Client: The target is a PDZ domain-containing protein from Prevotella sp. DNF00663.

Target sequence: MGVAFVPLQGRACVGLIFEKSAAYQAGLHEGDIILKIDGRTIPTFQDFLNYKLAENQRHTFTVFGKNGKTREVMVPAIQ

Starting nanobody: QVQLQESGGGLVQAGGSLRLSCAASGNIFSYHAMGWYRQAPGKEREFVAAILDGRLTKYADSVKGRFTISRDNAKNTVYLQMNSLKPEDTAVYYCASLEIGYWGQGTQVTVSS

Predicted structure:
């Protein structure tokens, strides 16, 4: 997926993200905090670690951005 | 159905303090990420503060050092302590559940000079 997810005080956060990645092109930004994945609430970094992300599947992230806005980001499957 | 109810708004002189409350009806475990936003007449709604878990807080630059967000999970309530209020803080303040996208009705804060 070309993105490192890191813990930030117990929540999953977008860390280093590769500009050529599907995640970057879909609109994930460094510093985004993960609120939901595929409609499921992800309240802790452990919940994020337990979630099965697959590069061959589409994933929809609901994120809290640095500007205080929430948004949905649809990361397409990597072929 | 979950509802968010803000309270604690009012008229206060510049330099004064107010504490806003946001009471959630329902199970607040679904609302680990809660926020306060505000909207002044003729302006877009802007971010004020968020509490994203028990200790992770975020603030707009314009309120850092003056406002403090907190929560009491036993009471299903999120608070915004507003100190050193300025006329520029005059707005309707909204509570939001960021994970579900529910918003309260708003509470008016008016800061007189």
């Amino acid at each position: 997926m070309g993105v490192a997810f890191v813990p930030l005080q117990g929540r999953a956060c977008v860390g280093l993200i590769f500009e050529k990645s599907a995640a970057y092109q879909a609109g994930l930004h460094e510093g985004d905090i993960i609120l939901k994945i595929d409609g499921r609430t992800i309240p802790t970094f452990q919940d994020f670690l337990n979630y099965k992300l697959a590069e061959n599947q589409r994933h929809t992230f609901t994120v809290f951005g640095k500007n205080g806005k929430t948004r949905e980001v649809m990361v397409p499957a990597i072929q | 159905q979950v509802q968010l109810q803000e309270s604690g708004g009012g008229l206060v002189q510049a330099g004064g303090s107010l504490r806003l409350s946001c009471a959630a009806s329902g199970n607040i475990f679904s609302y680990h990420a809660m926020g306060w936003y505000r909207q002044a007449p003729g302006k877009e709604r802007e971010f004020v503060a968020a509490i994203l878990d028990g200790r992770l807080t975020k603030y707009a630059d314009s309120v850092k050092g003056r406002f403090t967000i907190s929560r009491d999970n036993a009471k299903n309530t999120v608070y915004l302590q507003m100190n050193s209020l300025k006329p520029e803080d005059t707005a309707v303040y909204y509570c939001a559940s960021l994970e579900i996208g529910y918003w309260g009705q708003g509470t008016q804060v008016t800061v007189s000079s």

Consultant: All the structures and outcomes here are model-based predictions, untested by experiment.

Client: How does L98→E, in the binder's CDR3, compare with the starting design?

Consultant: It probably underperforms by a wide margin. L98 rests against the target's F64 and T70, whereas the glutamate design has no reliable predicted placement. A charge likely sits poorly beside that aromatic ring. The starting sequence remains the working design.

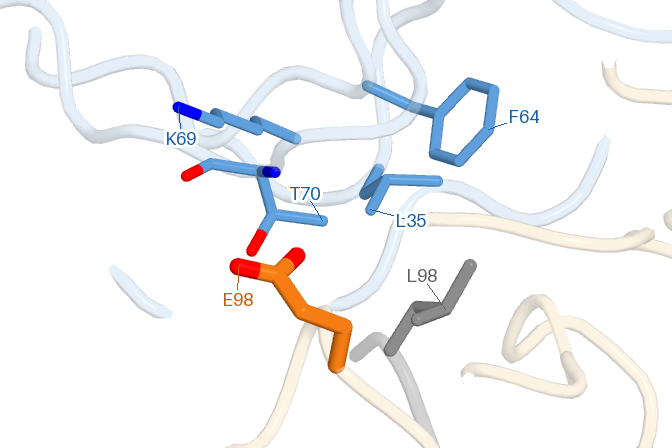
L98→E overlaid on the earlier pose, with the old side chain gray, the new one orange and target residues L35, F64, K69 and T70 blue. Only one of the repeated predictions is pictured each time, with dashes for its possible hydrogen bonds; some don't hold up in repeat predictions, and the text doesn't count them.

Client: True or false: with D53→S in CDR2, the binder holds the target about as well as before.

Consultant: False; it is predicted to bind better. D53 lies against the target's R11, while serine hydrogen-bonds to the backbone of target Q9. A small hydroxyl seems to suit this loop better than a carboxylate, even with an arginine nearby. S53 joins the working design.

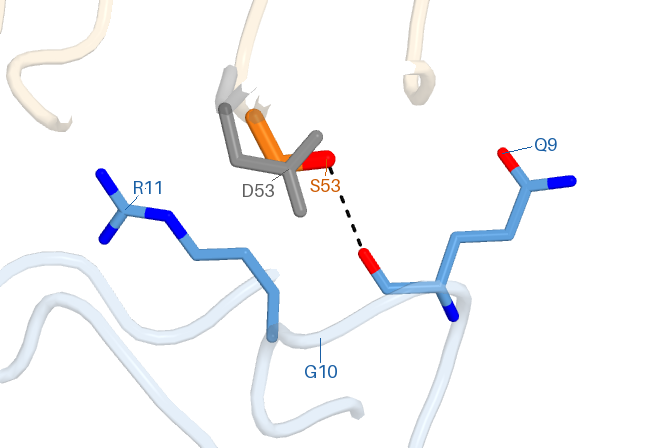
D53→S beside target residues Q9, G10 and R11.

Client: Could E99→P in CDR3 weaken the interaction?

Consultant: Yes, a large loss is expected. E99 forms a salt bridge with target R11, touches T41 and hydrogen-bonds through its own backbone to K36. Proline removes the charge and constrains the backbone, either of which may explain why no dependable pose emerges.

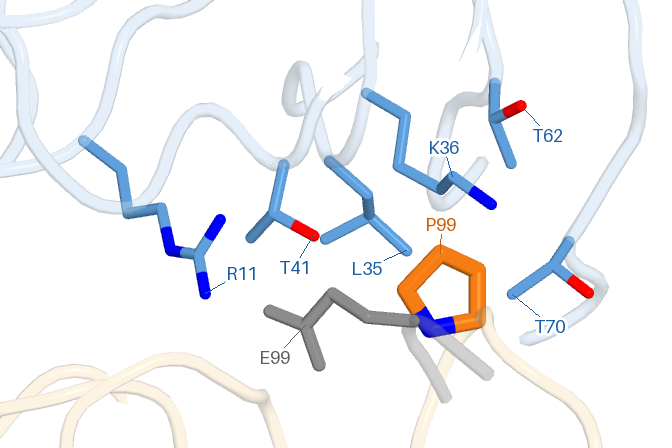
E99→P overlaid on the earlier pose, near target R11, K36 and T41.

Client: If the binder carried L52→M in CDR2, would binding get stronger?

Consultant: No, it is predicted to weaken sharply. L52 nestles against target I33 and F64, and its backbone hydrogen-bonds to R11. Methionine is also hydrophobic, yet leaves the binder's placement uncertain, suggesting that leucine's branched shape matters.

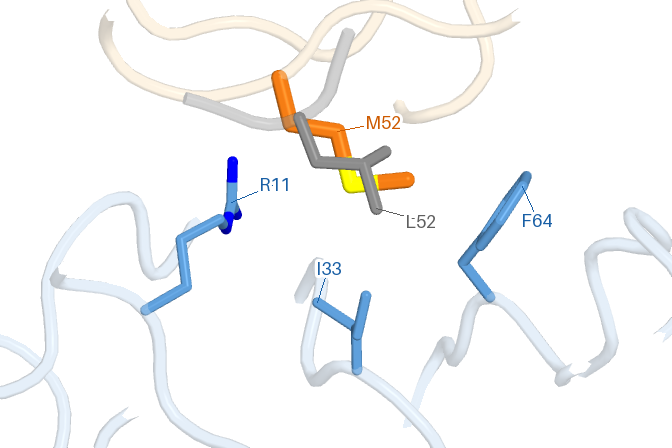
L52→M beside target R11, I33 and F64.

Client: Evaluate L56→D, also in CDR2, against the working design.

Consultant: It probably falls far short. L56 lies along the target's L8, Q9 and R11, and with aspartate no convincing complex is modelled. Losing nonpolar cover for this stretch apparently outweighs any attraction to the arginine.

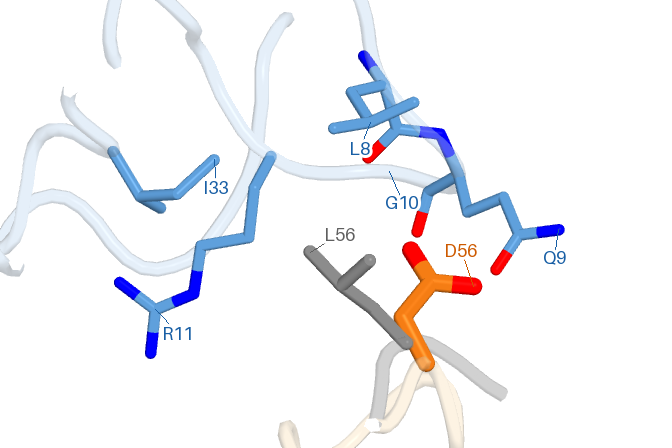
L56→D overlaid on the earlier pose, near target L8, Q9 and R11.

Client: True or false: H32→Q in CDR1 leaves binding about the same.

Consultant: True, as predicted here. Histidine and glutamine each only graze the target's R11, so little seems to be at stake. The working design keeps H32.

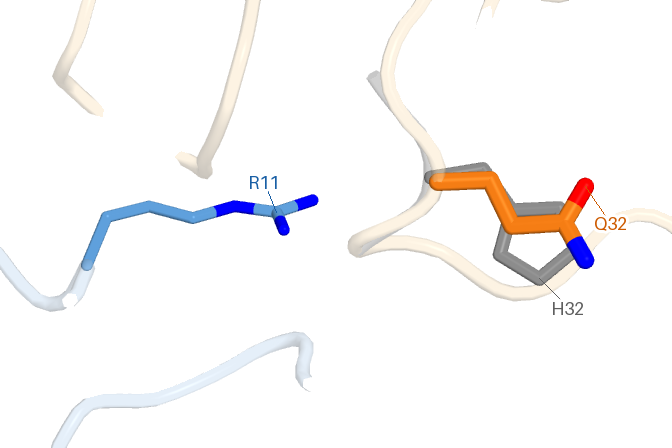
H32→Q beside target R11.

Client: Could L52→A weaken the interaction?

Consultant: Yes, the predicted loss is severe, and no trustworthy pose remains. Alanine is probably too short to fill leucine's place against target I33 and F64. Together with the methionine result, this suggests that both size and shape count.

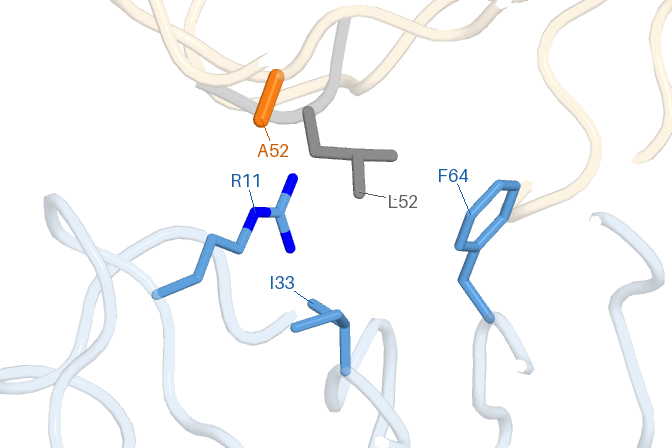
L52→A overlaid on the earlier pose, near target R11, I33 and F64.

Client: Would E99→W make binding stronger?

Consultant: No, it is expected to become much weaker, and the binder cannot be placed with confidence. Tryptophan cannot reproduce glutamate's salt bridge to target R11, and its bulk may fit poorly near K36 and T41.

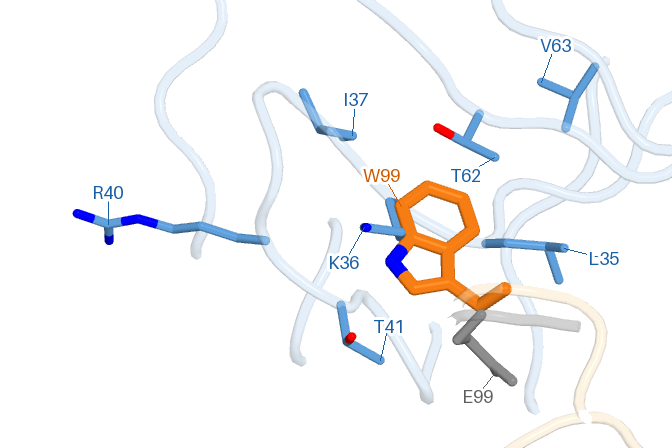
E99→W overlaid on the earlier pose, near target L35, K36, T41 and T62.

Client: How does K58→R in CDR2 compare with the working design?

Consultant: It probably outperforms it. Both side chains lean on the target's F64. Arginine's flat guanidinium group can pair well with an aromatic ring, but the unchanged contact does not itself explain the gain. R58 is carried forward alongside S53.

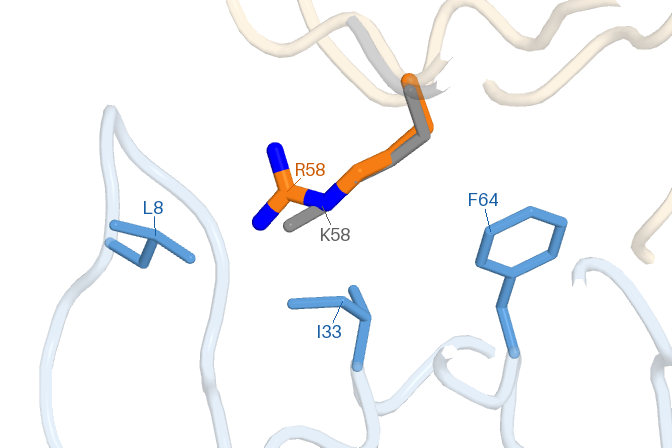
K58→R beside target L8, I33 and F64.

Client: True or false: with R58 in place, the E99→P design and the working design bind about equally.

Consultant: False; predicted binding is far worse. Proline now settles against target L35, T62 and T70, but the salt bridge to R11 and the hydrogen bond and packing with K36 disappear. The binder's R58 gains contact with target I33 and a hydrogen bond to the backbone of G31, which apparently fail to compensate.

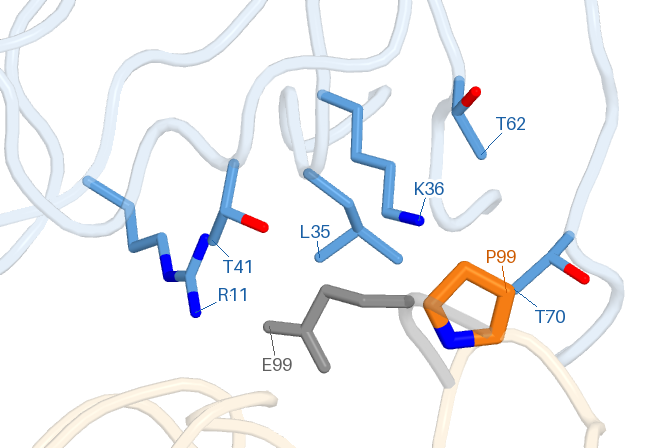
E99→P among target R11, L35, K36, T62 and T70.

Client: Could I100→D in CDR3 weaken the interaction?

Consultant: Unlikely; it is predicted to strengthen it. I100 has no consistent contact with the target, whereas aspartate forms a salt bridge with K36. That charge pairing seems worth more than the backbone hydrogen bond that the binder's E99 loses to the same lysine. D100 joins S53 and R58 in the working design.

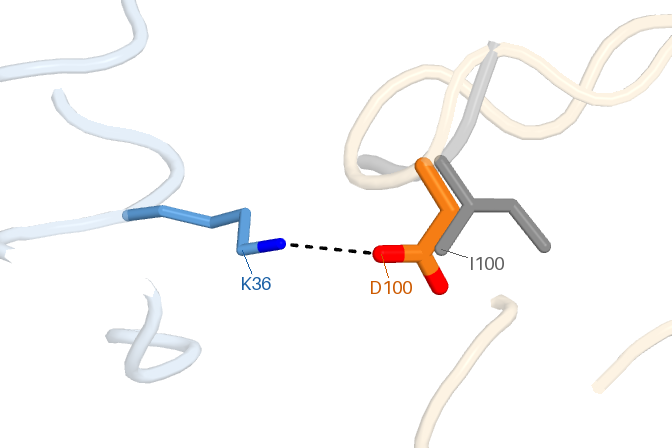
I100→D beside target K36.

Client: If the binder carried L98→F, would binding get stronger?

Consultant: No, it is expected to weaken instead. Phenylalanine keeps leucine's contact with target F64 but loses T70, and target K36 loses both its packing with binder E99 and its salt bridge with D100. Meanwhile, binder L56 and R58 reach target I33, and R58 hydrogen-bonds to the G31 backbone. The larger ring may shift the binder at the expense of CDR3's hold.

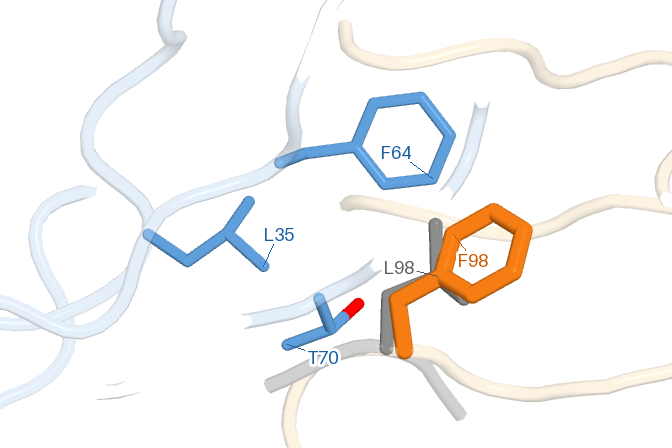
L98→F beside target L35, F64 and T70.

Client: Evaluate E99→P now that the working design has D100.

Consultant: It probably underperforms, though by less than before. Here E99 only rests against target K36, with no salt bridge to R11, so there may be less to lose. Proline touches target L35, K36 and T62. In CDR2, L56 trades target Q9 for I33, while R58 gains I33 and a hydrogen bond to the G31 backbone. These added contacts again bring no net benefit, so E99 stays.

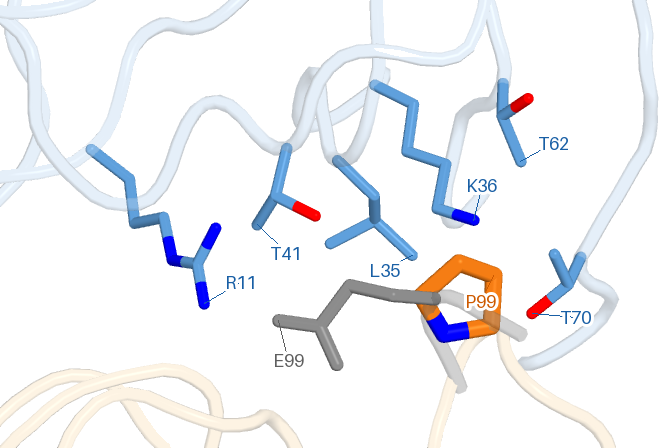
E99→P near target R11, L35, K36 and T62.

Client: True or false: adding H32→Q to this working design leaves binding about equal.

Consultant: True, the predictions are much alike. H32 now touches the target's P43, while glutamine merely brushes R11. The P43 contact appears dispensable, but the swap offers no advantage and H32 remains.

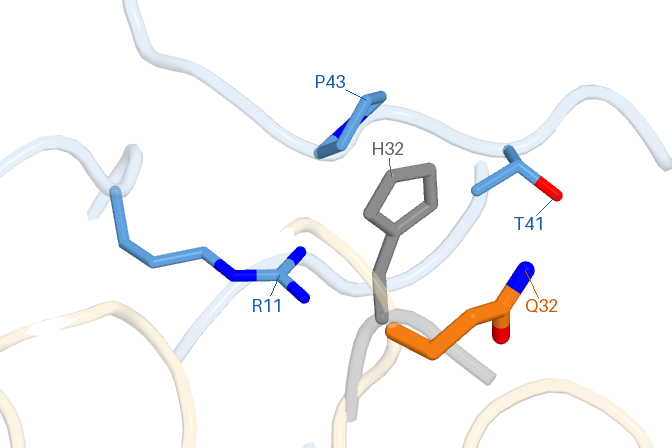
H32→Q near target R11, T41 and P43.

Client: Could L56→M weaken the interaction?

Consultant: Yes, that is the prediction. Methionine keeps leucine's contacts with target L8, Q9 and R11 and adds I33, so the contacts do not explain the decline. One possibility is the cost of holding a more flexible side chain still.

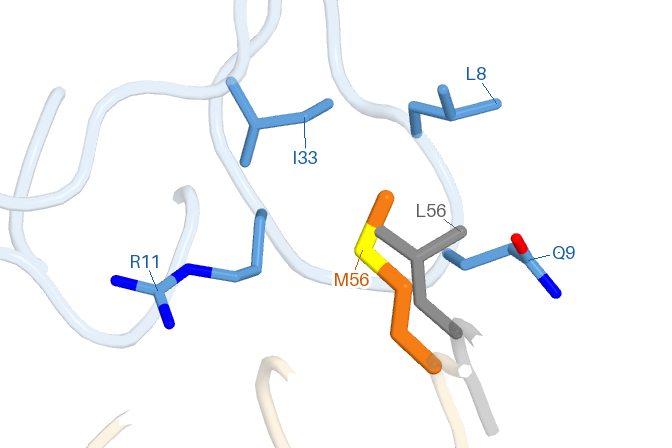
L56→M beside target L8, Q9, R11 and I33.

Client: Would A33→F in CDR1 make binding stronger?

Consultant: No, it is predicted to weaken greatly. The binder's A33 only skims target R11 and L35, and phenylalanine leaves no credible bound arrangement. Light contact need not mean spare room: the ring may crowd the target or the binder's own loops.

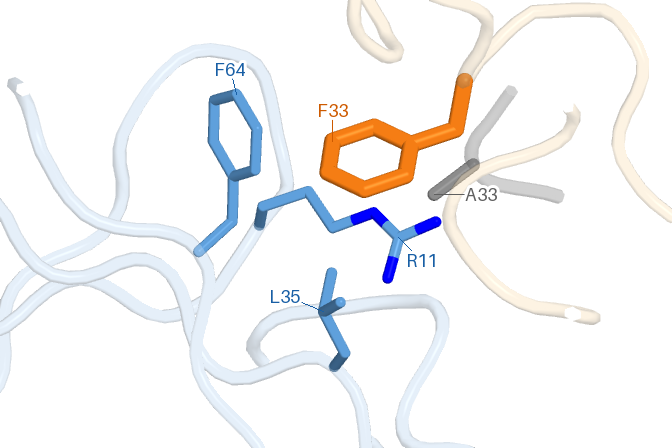
A33→F near target R11, L35 and F64.

Client: How does the reversal R58→K compare with the working design?

Consultant: It probably matches it. Either residue sits against target F64. Arginine's earlier advantage is not evident with D100 present, and the contacts do not say why. The working design keeps R58.

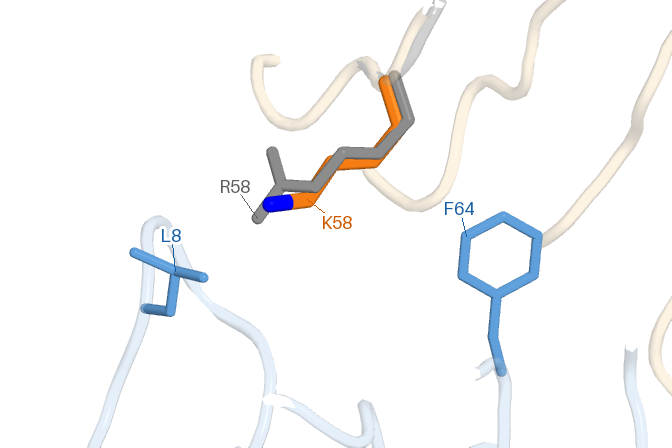
R58→K beside target L8 and F64.

Client: Which design comes out best overall?

Consultant: The one carrying D53→S + K58→R + I100→D. It is predicted to bind far better than the starting nanobody, with moderate confidence in the modelled interface.

Its sequence: QVQLQESGGGLVQAGGSLRLSCAASGNIFSYHAMGWYRQAPGKEREFVAAILSGRLTRYADSVKGRFTISRDNAKNTVYLQMNSLKPEDTAVYYCASLEDGYWGQGTQVTVSS

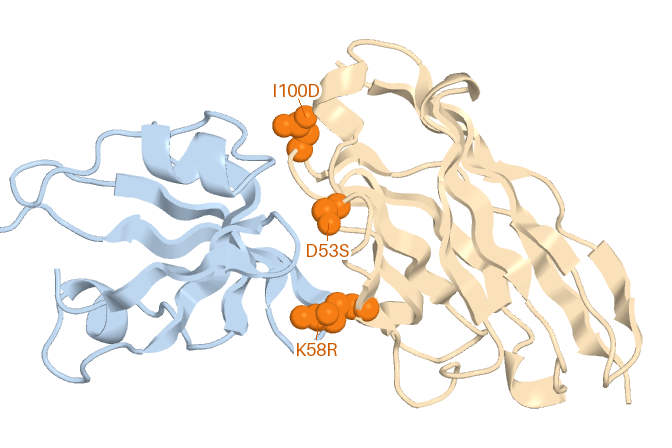
The whole final complex, with the target pale blue, the binder pale orange and the side chains of D53→S + K58→R + I100→D as orange spheres.

Client: What does this target want from a binder?

Consultant: The predictions favor a closely fitted, largely nonpolar surface around the target's F64, supplied by binder F47, A50, L52 and L98, with arginine or lysine at 58. The framework takes part through F47 and through Y37, which hydrogen-bonds to the backbone of target G68. Binder L56 covers the target's L8, Q9 and R11. At binder positions 52, 56 and 98, leucine is preferred to every replacement tried, including hydrophobic ones.

Around that core, they favor short polar side chains with a specific partner: serine at 53 for the backbone of target Q9, and aspartate at 100 for target K36. Glutamate is the best of the residues tried at 99, while 32 accepts histidine or glutamine.

They argue against negative charge at binder positions 56 and 98, methionine at 52 and 56, and shrinking 52 to alanine. They also disfavor large aromatic rings at 33, 98 and 99, and proline at 99 in every setting tried. Extra contacts alone are a poor guide, since several designs gain them and still have weaker predicted binding.